Target, an HU family DNA-binding protein from Azospirillum: MSTRSKKDIVDAIAEKNGVTKKAAGESLDMVLGAIGAELKDGHDVQLHGFGNFTVKHTEQRPGRNPRTGETITVRAKTKVSFKQAKALLED

Starting binder, a 91-residue miniprotein: SSSSSSSENKKKLLKLIEKILKKNAKEMSPKQREKFKENLEEFKNSSSSSILDLLFLIALLVPLIRKNGGSREDYEKLKKILVDFIRSSKS

Predicted structure:
């Protein structure tokens, strides 16, 4: 199995729905753009039947370098993780 | 019940999709109308609405909006409804 690009997904949408690649691309961009915007605003995104995106934000705090034991400043971080819905890969 | 907000947002989304279809029905060929009815019925009959089902409906709507003089107002309404749908999935 090879990796599918955005172009491959757009082509599949266009073929399945009988629309131009341009229209399929705009539709995909619209959906991905909306999801991305919510995540950038710090909101989790729960897509039933597909999966859940969880935004984790950690505040700046003191910590220790595990190699040296030296006290350091741990910078604020934002991370997005994805957990698939069970139904995503089932029949 | 707390789950009613998700069901209400699906009804709200379906209502606006149907409104867009009514507005643009004159520009649809008989074949396009049949494909829309099929996709819309699948979306309505699904016990759980997925973002993939919505993506396929949007892919069919985009060409209709473009044919009707590229109504920016309808395009922006579709974007807003998509955002509202995604936001309704959070607690």
């Amino acid at each position: 199995m090879s990796t599918r690009s955005k172009k491959d997904i757009v082509d599949a949408i266009a073929e399945k729905n009988g629309v131009t690649k341009k229209a399929a691309g705009e539709s995909l961009d619209m959906v991905l753009g909306a999801i991305g915007a919510e995540l950038k605003d710090g909101h989790d995104v729960q897509l039933h039947g597909f999966g859940n995106f969880t935004v984790k934000h950690t505040e700046q705090r003191p910590g220790r370098n595990p190699r040296t034991g030296e006290t350091i400043t741990v910078r604020a971080k934002t991370k997005v993780s994805f957990k698939q819905a069970k139904a995503l890969l089932e029949d | 019940s707390s789950s009613s907000s998700s069901s209400e947002n699906k009804k709200k989304l379906l209502k606006l999709i149907e409104k867009i279809l009514k507005k643009n029905a004159k520009e649809m060929s008989p074949k396009q109308r049949e494909k829309f009815k099929e996709n819309l019925e699948e979306f309505k009959n699904s016990s759980s609405s997925s973002i993939l089902d919505l993506l396929f409906l949007i892919a069919l709507l985009v060409p209709l909006i473009r044919k009707n003089g590229g109504s920016r107002e309808d395009y922006e309404k579709l974007k807003k409804i998509l955002v509202d749908f995604i936001r309704s999935s959070k607690s």

The site spans the target's helical surface from Ile13 to Glu38 and the strand and loop residues from His43 to Phe50. The binder initially meets it mainly through its third and fourth helices. Every structure here is a model, and whether a swap strengthens, weakens or preserves binding is decided by computation, not measurement. Each mutant is built on, and compared with, the current lead, which at first is the starting binder.

The first mutant combines Leu55Ile and Leu82Phe, and predicted binding worsens. In the starting binder, Leu55 on the third helix lies against the target's Ile13, Ser27, Leu28 and Val31, while Leu82 on the fourth meets the target's Met30, Val31 and Ala34. The mutant cannot be placed reliably on the target. Branching near the backbone or a bulky ring may spoil the fit, but the two cannot be told apart.

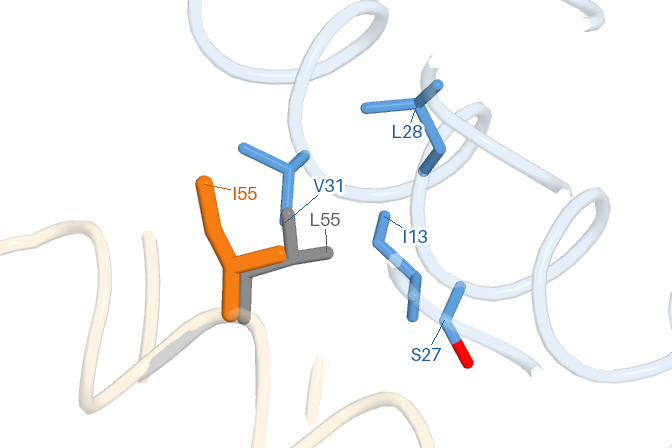
Leu55Ile beside the target's Ile13, Ser27, Leu28 and Val31, with the old side chain gray, the new one orange and target residues blue. Throughout, dashed lines are the polar contacts of just the one model drawn; the text follows the consensus of the predictions, so the two can differ.

If the binder takes Leu55Tyr and Lys79Leu, the complex is predicted to form less readily. Again no dependable binding mode emerges. Tyrosine may be too large for the largely nonpolar spot under Leu55, although the mutant also replaces Lys79, a fourth-helix residue that rests on the target's Met30.

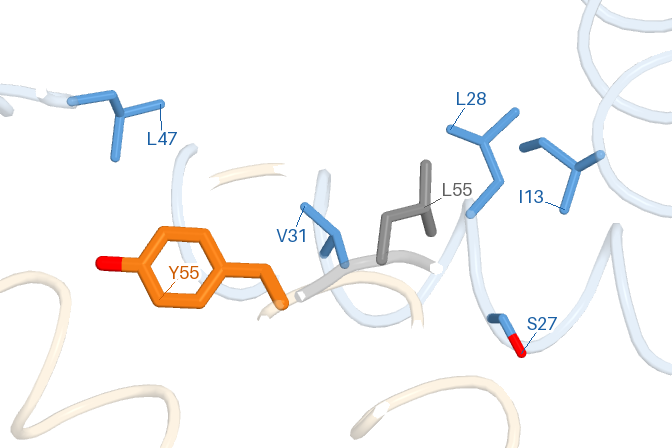
Leu55Tyr with the target's Ile13, Ser27, Leu28, Val31 and Leu47.

For Ile51Val with Lys67Glu, computed affinity rises sharply. Ile51, early in the third helix, touches the target's Val31, Leu47 and Phe50; the smaller valine meets the target's Leu47 and His48 and forms a backbone-to-backbone hydrogen bond with the latter. Lys67 has no stable partner, and Glu67 only grazes the target's Thr20 and Ala23. The binder shifts, bringing its Ser50 against the target's Gly49 and Phe50, while its Ser48 leaves the target's His48. Valine may allow a closer backbone approach, though neither swap is tested alone. This mutant becomes the current lead.

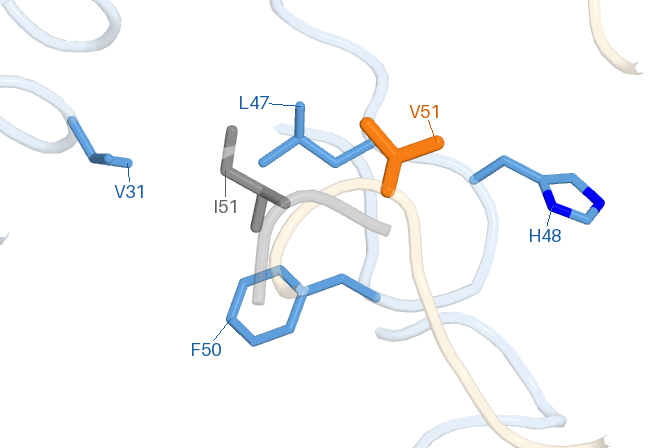
Ile51Val with the target's Val31, Leu47, His48 and Phe50.

Should Ser2Leu and Ser89Gln be made, recognition of the target is expected to improve. Near the binder's N terminus, Leu2 brushes the target's His48, where serine has no lasting contact. At the end of the fourth helix, Gln89 gives up serine's backbone hydrogen bond with the target's Gln46 and stays only loosely in touch. These contacts do not account for the gain. Both swaps are carried forward.

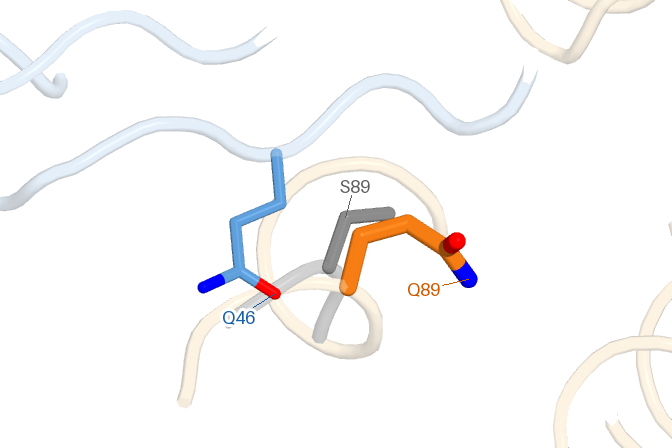
Ser89Gln with the target's Gln46.

With Ser48Glu and Pro63His, predicted binding holds about level. In a binder loop, Glu48 settles against the target's Asp91, which serine scarcely reaches. In the third helix, Pro63 lies on the target's Ala23 and Glu26; histidine keeps the first contact and hydrogen-bonds to the second. The binder's Leu64, however, leaves the target's Val19, so gains and losses may cancel. Neither swap is retained.

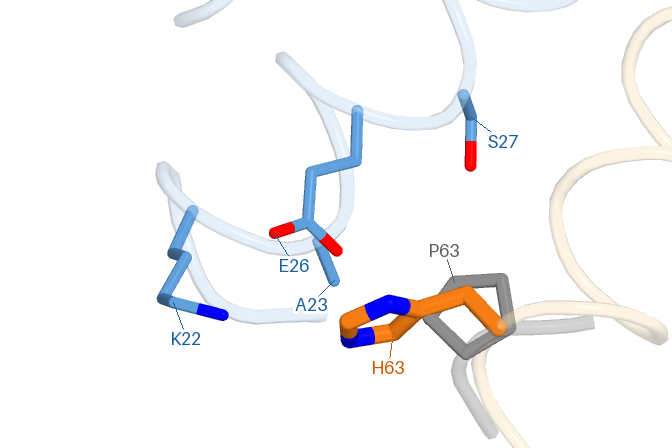
Pro63His with the target's Lys22, Ala23, Glu26 and Ser27.

If the binder receives Lys35Arg, Val62Ala and Pro63His, the modelled complex forms more readily. On the second helix, Lys35 simply touches the target's Asn17. Arginine, with more hydrogen-bond donors, also reaches the target's Gly18 and bonds to the backbone of its Glu15 and Lys16. Ala62 gives up valine's contact with the target's Met30, while His63 now lies against that methionine and Glu26 and bonds to the target's Ser27. The binder's Ala59 and Glu67 gain hydrogen bonds to the target's Ser27 and Thr20, respectively. This wider polar network plausibly helps, but no single swap can be credited. All three enter the current lead.

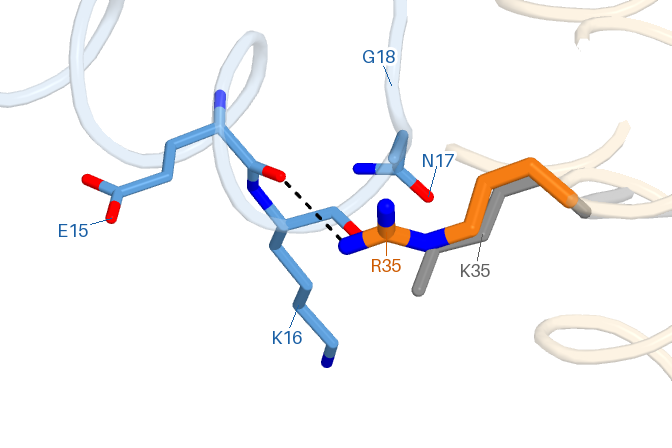
Lys35Arg with the target's Glu15, Lys16, Asn17 and Gly18.

For Glu41Asp with Ser91Gln, computed affinity is essentially flat. Neither acid at position 41, on the second helix, engages the target, and the binder's last residue only skims the target's Gln46 in either form. Both positions seem peripheral, and the current lead stands.

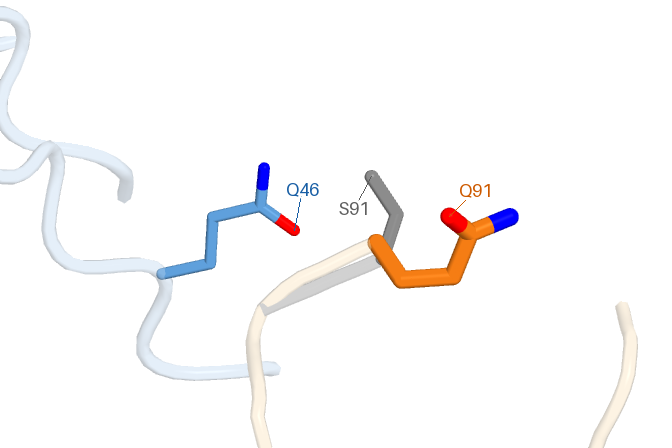
Ser91Gln with the target's Gln46.

Should Ser48Glu be paired with Phe56Leu, predicted recognition continues much as before. Binder position 48 now has no stable partner as either residue. Phe56, on the third helix, covers the target's Ile13, Leu28 and Val31, whereas leucine reaches the target's Ile13 and Ser27. The binder's Leu60 also moves onto that isoleucine, perhaps making up for the missing ring. The swaps are not kept.

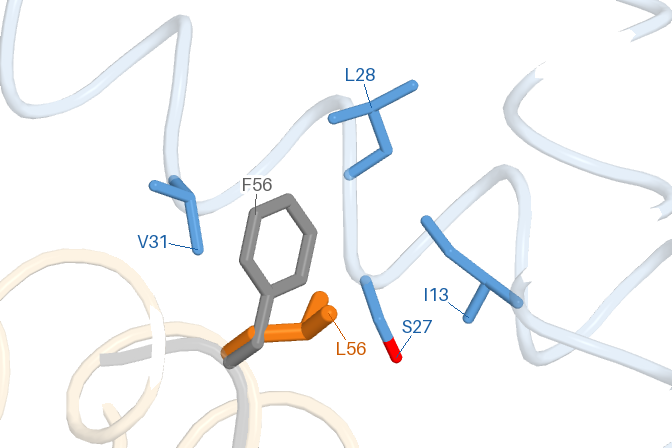
Phe56Leu with the target's Ile13, Ser27, Leu28 and Val31.

The next mutant joins Ser50Pro to Phe56Leu, and predicted binding is about the same. In the loop before the third helix, proline preserves serine's contacts with the target's Gly49 and Phe50, suggesting that the hydroxyl is dispensable. Leu56 again meets the target's Ile13 and Ser27, and the binder's Glu42 gains a salt bridge to the target's Lys16. The current lead is unchanged.

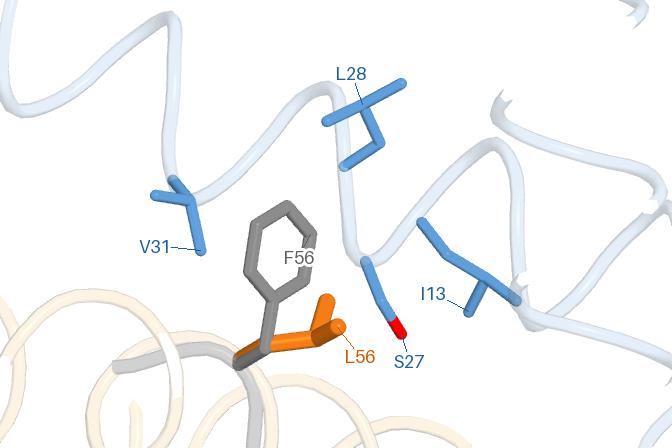
Phe56Leu, in the mutant that also carries Ser50Pro, with the target's Ile13, Ser27, Leu28 and Val31.

If the binder undergoes Leu64Ile and Ile86Pro, the complex is expected to form far less readily. Ile64, on the third helix, keeps leucine's contact with the target's Val19. Ile86 rests on the target's Ala34, but proline touches the target's Glu38 instead. Proline lacks the amide hydrogen needed for helical bonding and may distort the fourth helix, making it the likelier cause. The mutant is set aside.

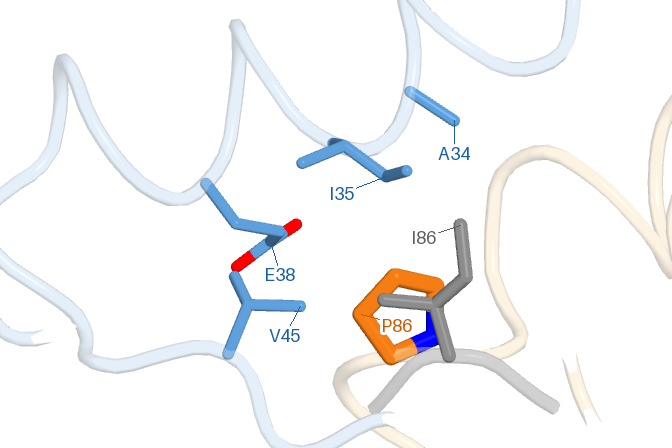
Ile86Pro with the target's Ala34, Ile35, Glu38 and Val45.

For Leu52Glu with Ser91Thr, computed affinity drops steeply. The terminal threonine, like serine, hardly meets the target's Gln46. Glu52, on the third helix, still lies against the target's Phe50, but puts a charge where leucine offers a nonpolar surface. Next door, the binder's Ser50 loses the target's Gly49 and Phe50, and its Val51 loses the backbone bond to the target's His48. The acid probably unseats this stretch, and the pair is dropped.

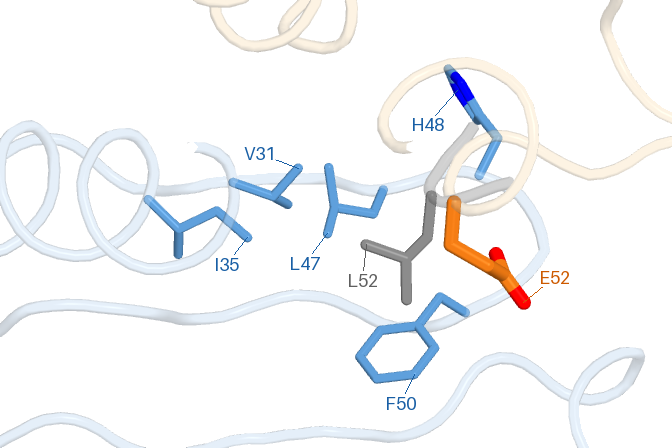
Leu52Glu with the target's Val31, Ile35, Leu47, His48 and Phe50.

Should Arg35His and Tyr75Lys be introduced, modelled recognition deteriorates. The shorter histidine bonds to the target's Asn17 but no longer reaches the backbone of its Glu15 and Lys16. On the fourth helix, Lys75 loses the contact that the tyrosine ring makes with the target's Met30. Either loss could matter, and the current lead keeps both residues.

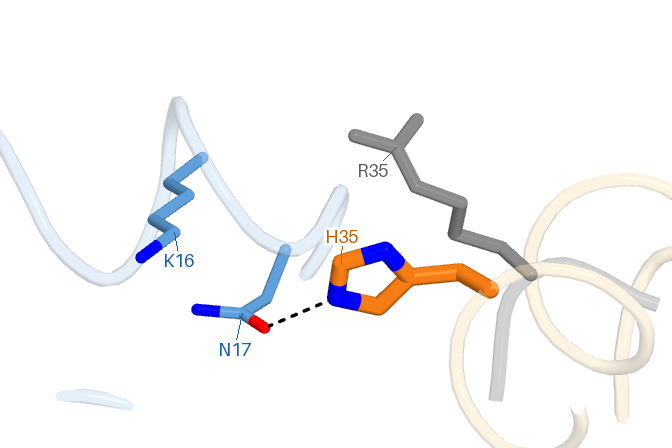
Arg35His with the target's Lys16 and Asn17, the old binder being superimposed on the new pose.

With Phe56Leu and Gln89His, predicted binding changes little. His89, like glutamine, is only marginally in contact with the target's Gln46. Leu56 once more meets the target's Ile13 and Ser27, with the binder's Leu60 joining it on Ile13. The same result alongside different swaps suggests that position 56 does not need an aromatic ring. The current lead remains.

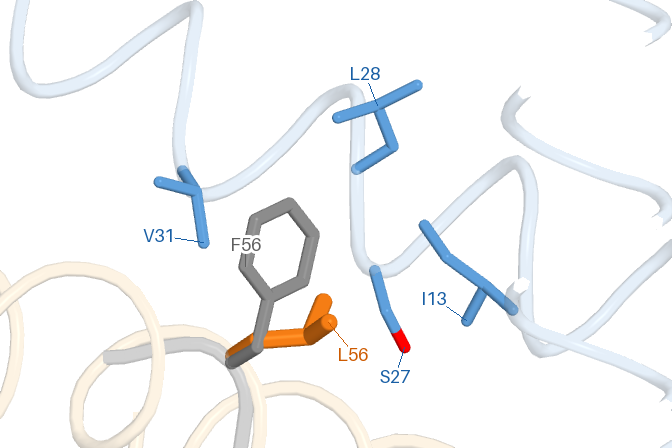
Phe56Leu, in the mutant that also carries Gln89His, with the target's Ile13, Ser27, Leu28 and Val31.

If the binder acquires Leu55Pro and Ala59Ser, the complex is predicted to form much less readily. Pro55 still touches the target's Val31, and Ser59, like alanine, lies against the target's Ser27 and Met30. Yet the binder's Ser50 loses the target's Gly49 and Phe50, and its His63 no longer bonds to the target's Ser27. Losses on both sides of the swaps suggest that proline disturbs the third helix, though serine may contribute. Neither is adopted.

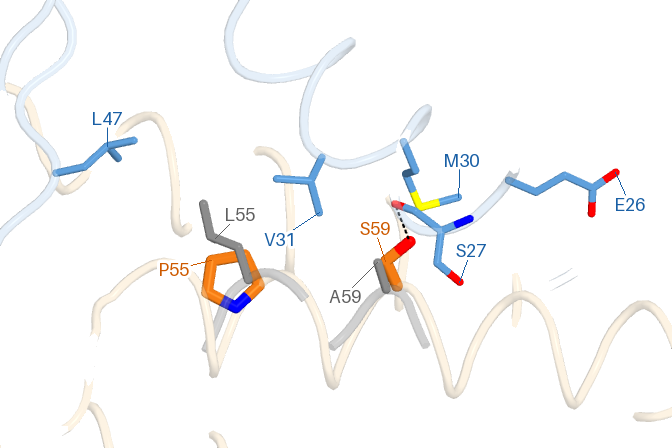
Ala59Ser and Leu55Pro with the target's Glu26, Ser27, Met30, Val31 and Leu47.

For Leu55Asp with Leu60Met, computed affinity falls sharply. Aspartate takes leucine's place against the target's Val31, a nonpolar side chain that cannot compensate for burying a charge. Further along the helix, Met60 keeps the target's Asn17 and Val19 but loses its Ser27. The aspartate is the more plausible cause, and the mutant is not pursued.

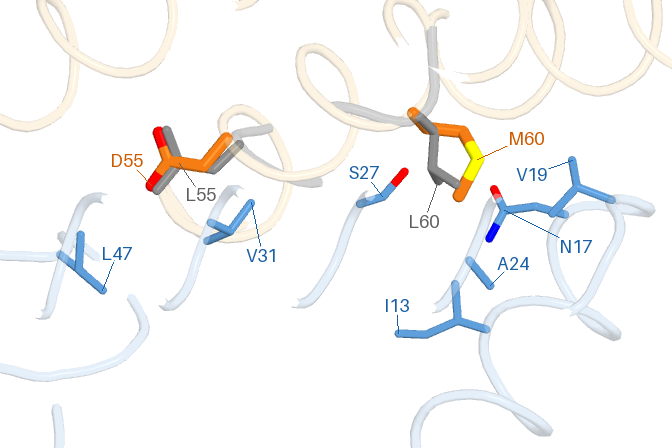
Leu60Met and Leu55Asp with the target's Ile13, Asn17, Val19, Ala24, Ser27, Val31 and Leu47.

Should Ser50Ala and Arg87Glu be made, recognition is expected to weaken. Ala50 keeps the target's Gly49 but loses its Phe50. On the fourth helix, Arg87 forms a salt bridge with the target's Glu38, whereas Glu87 sets one negative charge beside another. Repulsion is a likely explanation, although the lost loop contact may add to it. The current lead stays.

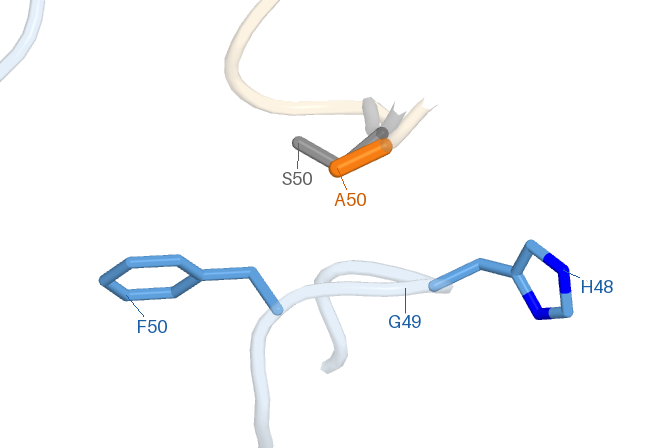
Ser50Ala with the target's His48, Gly49 and Phe50.

Leu64Val and Glu67Lys come next, and predicted binding declines. The shorter Val64 only just reaches the target's Val19. Lys67 keeps the hydrogen bond to the target's Thr20 but loses glutamate's packing and backbone bond at the target's Ala23. Removing a like charge near the target's Glu26 is evidently not enough to offset these changes, and both swaps are discarded.

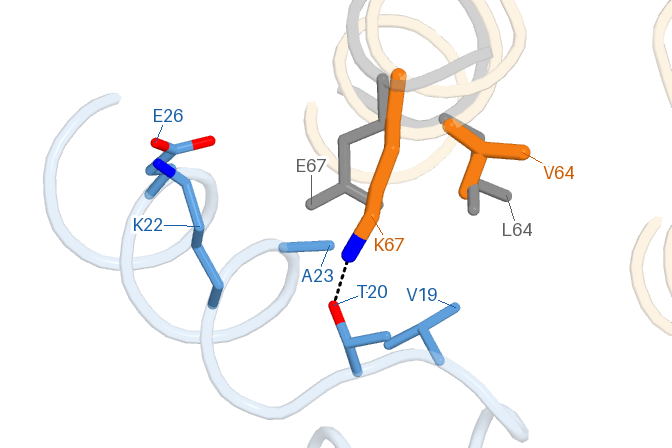
Glu67Lys and Leu64Val with the target's Val19, Thr20, Lys22, Ala23 and Glu26.

If the binder takes Lys79Arg and Lys90Arg, the modelled complex forms about as readily. Arg79 rests on the target's Met30, as lysine does. In the binder's tail, Lys90 merely grazes the target's His43, Asp44 and Gln46, while arginine gains a salt bridge to the target's Glu38 and a hydrogen bond to its His43. The binder's Glu67 meanwhile leaves the target's Ala23. The new bonds bring no net benefit, perhaps because they are exposed to solvent, and the current lead is retained.

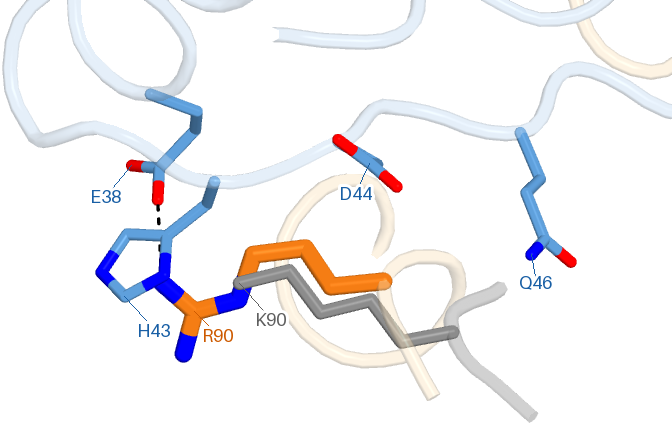
Lys90Arg with the target's Glu38, His43, Asp44 and Gln46.

The best design overall carries Ser2Leu, Lys35Arg, Ile51Val, Val62Ala, Pro63His, Lys67Glu and Ser89Gln. Its interface is modelled with confidence, and it is predicted to bind far better than the starting binder.

Final binder: SLSSSSSENKKKLLKLIEKILKKNAKEMSPKQRERFKENLEEFKNSSSSSVLDLLFLIALLAHLIRENGGSREDYEKLKKILVDFIRSQKS

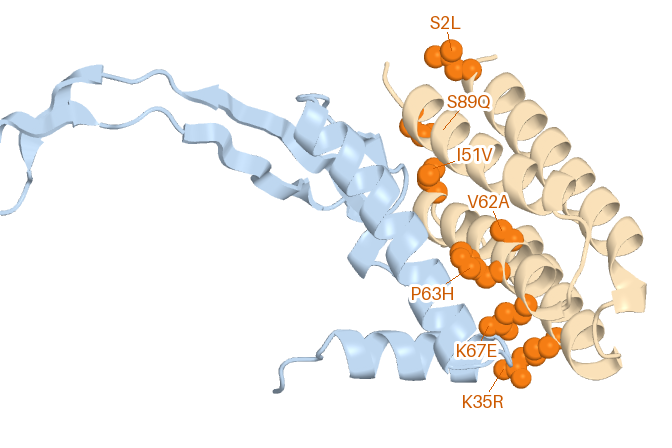
The final complex, with the target pale blue, the binder pale orange and side chains that differ from the start as orange spheres.

The predictions favor a binder whose third helix presents a nonpolar face, with the caveat that swaps are only ever tested in combination. That means leucine at binder positions 52, 55 and 60, facing the target's Phe50, Val31 and Val19, phenylalanine or leucine at 56 over the target's Ile13, and a leucine-sized residue at 64. Valine at 51 goes with backbone pairing to the target's His48, and serine or proline suits 50. On the fourth helix, Tyr75, Leu82 and Ile86 cover the target's Met30 and Ala34.

Around this core, the models favor the binder's Arg35 reaching the target backbone at Glu15 and Lys16, His63 bonding to the target's Ser27, Glu67 at the target's Thr20 and Ala23, and Arg87 opposite the target's Glu38. They disfavor acids at binder positions 52, 55 and 87 and proline at 55 or 86, and every mutant that replaces Leu55 fares worse. Extra polar contacts from the binder's tail bring no predicted gain.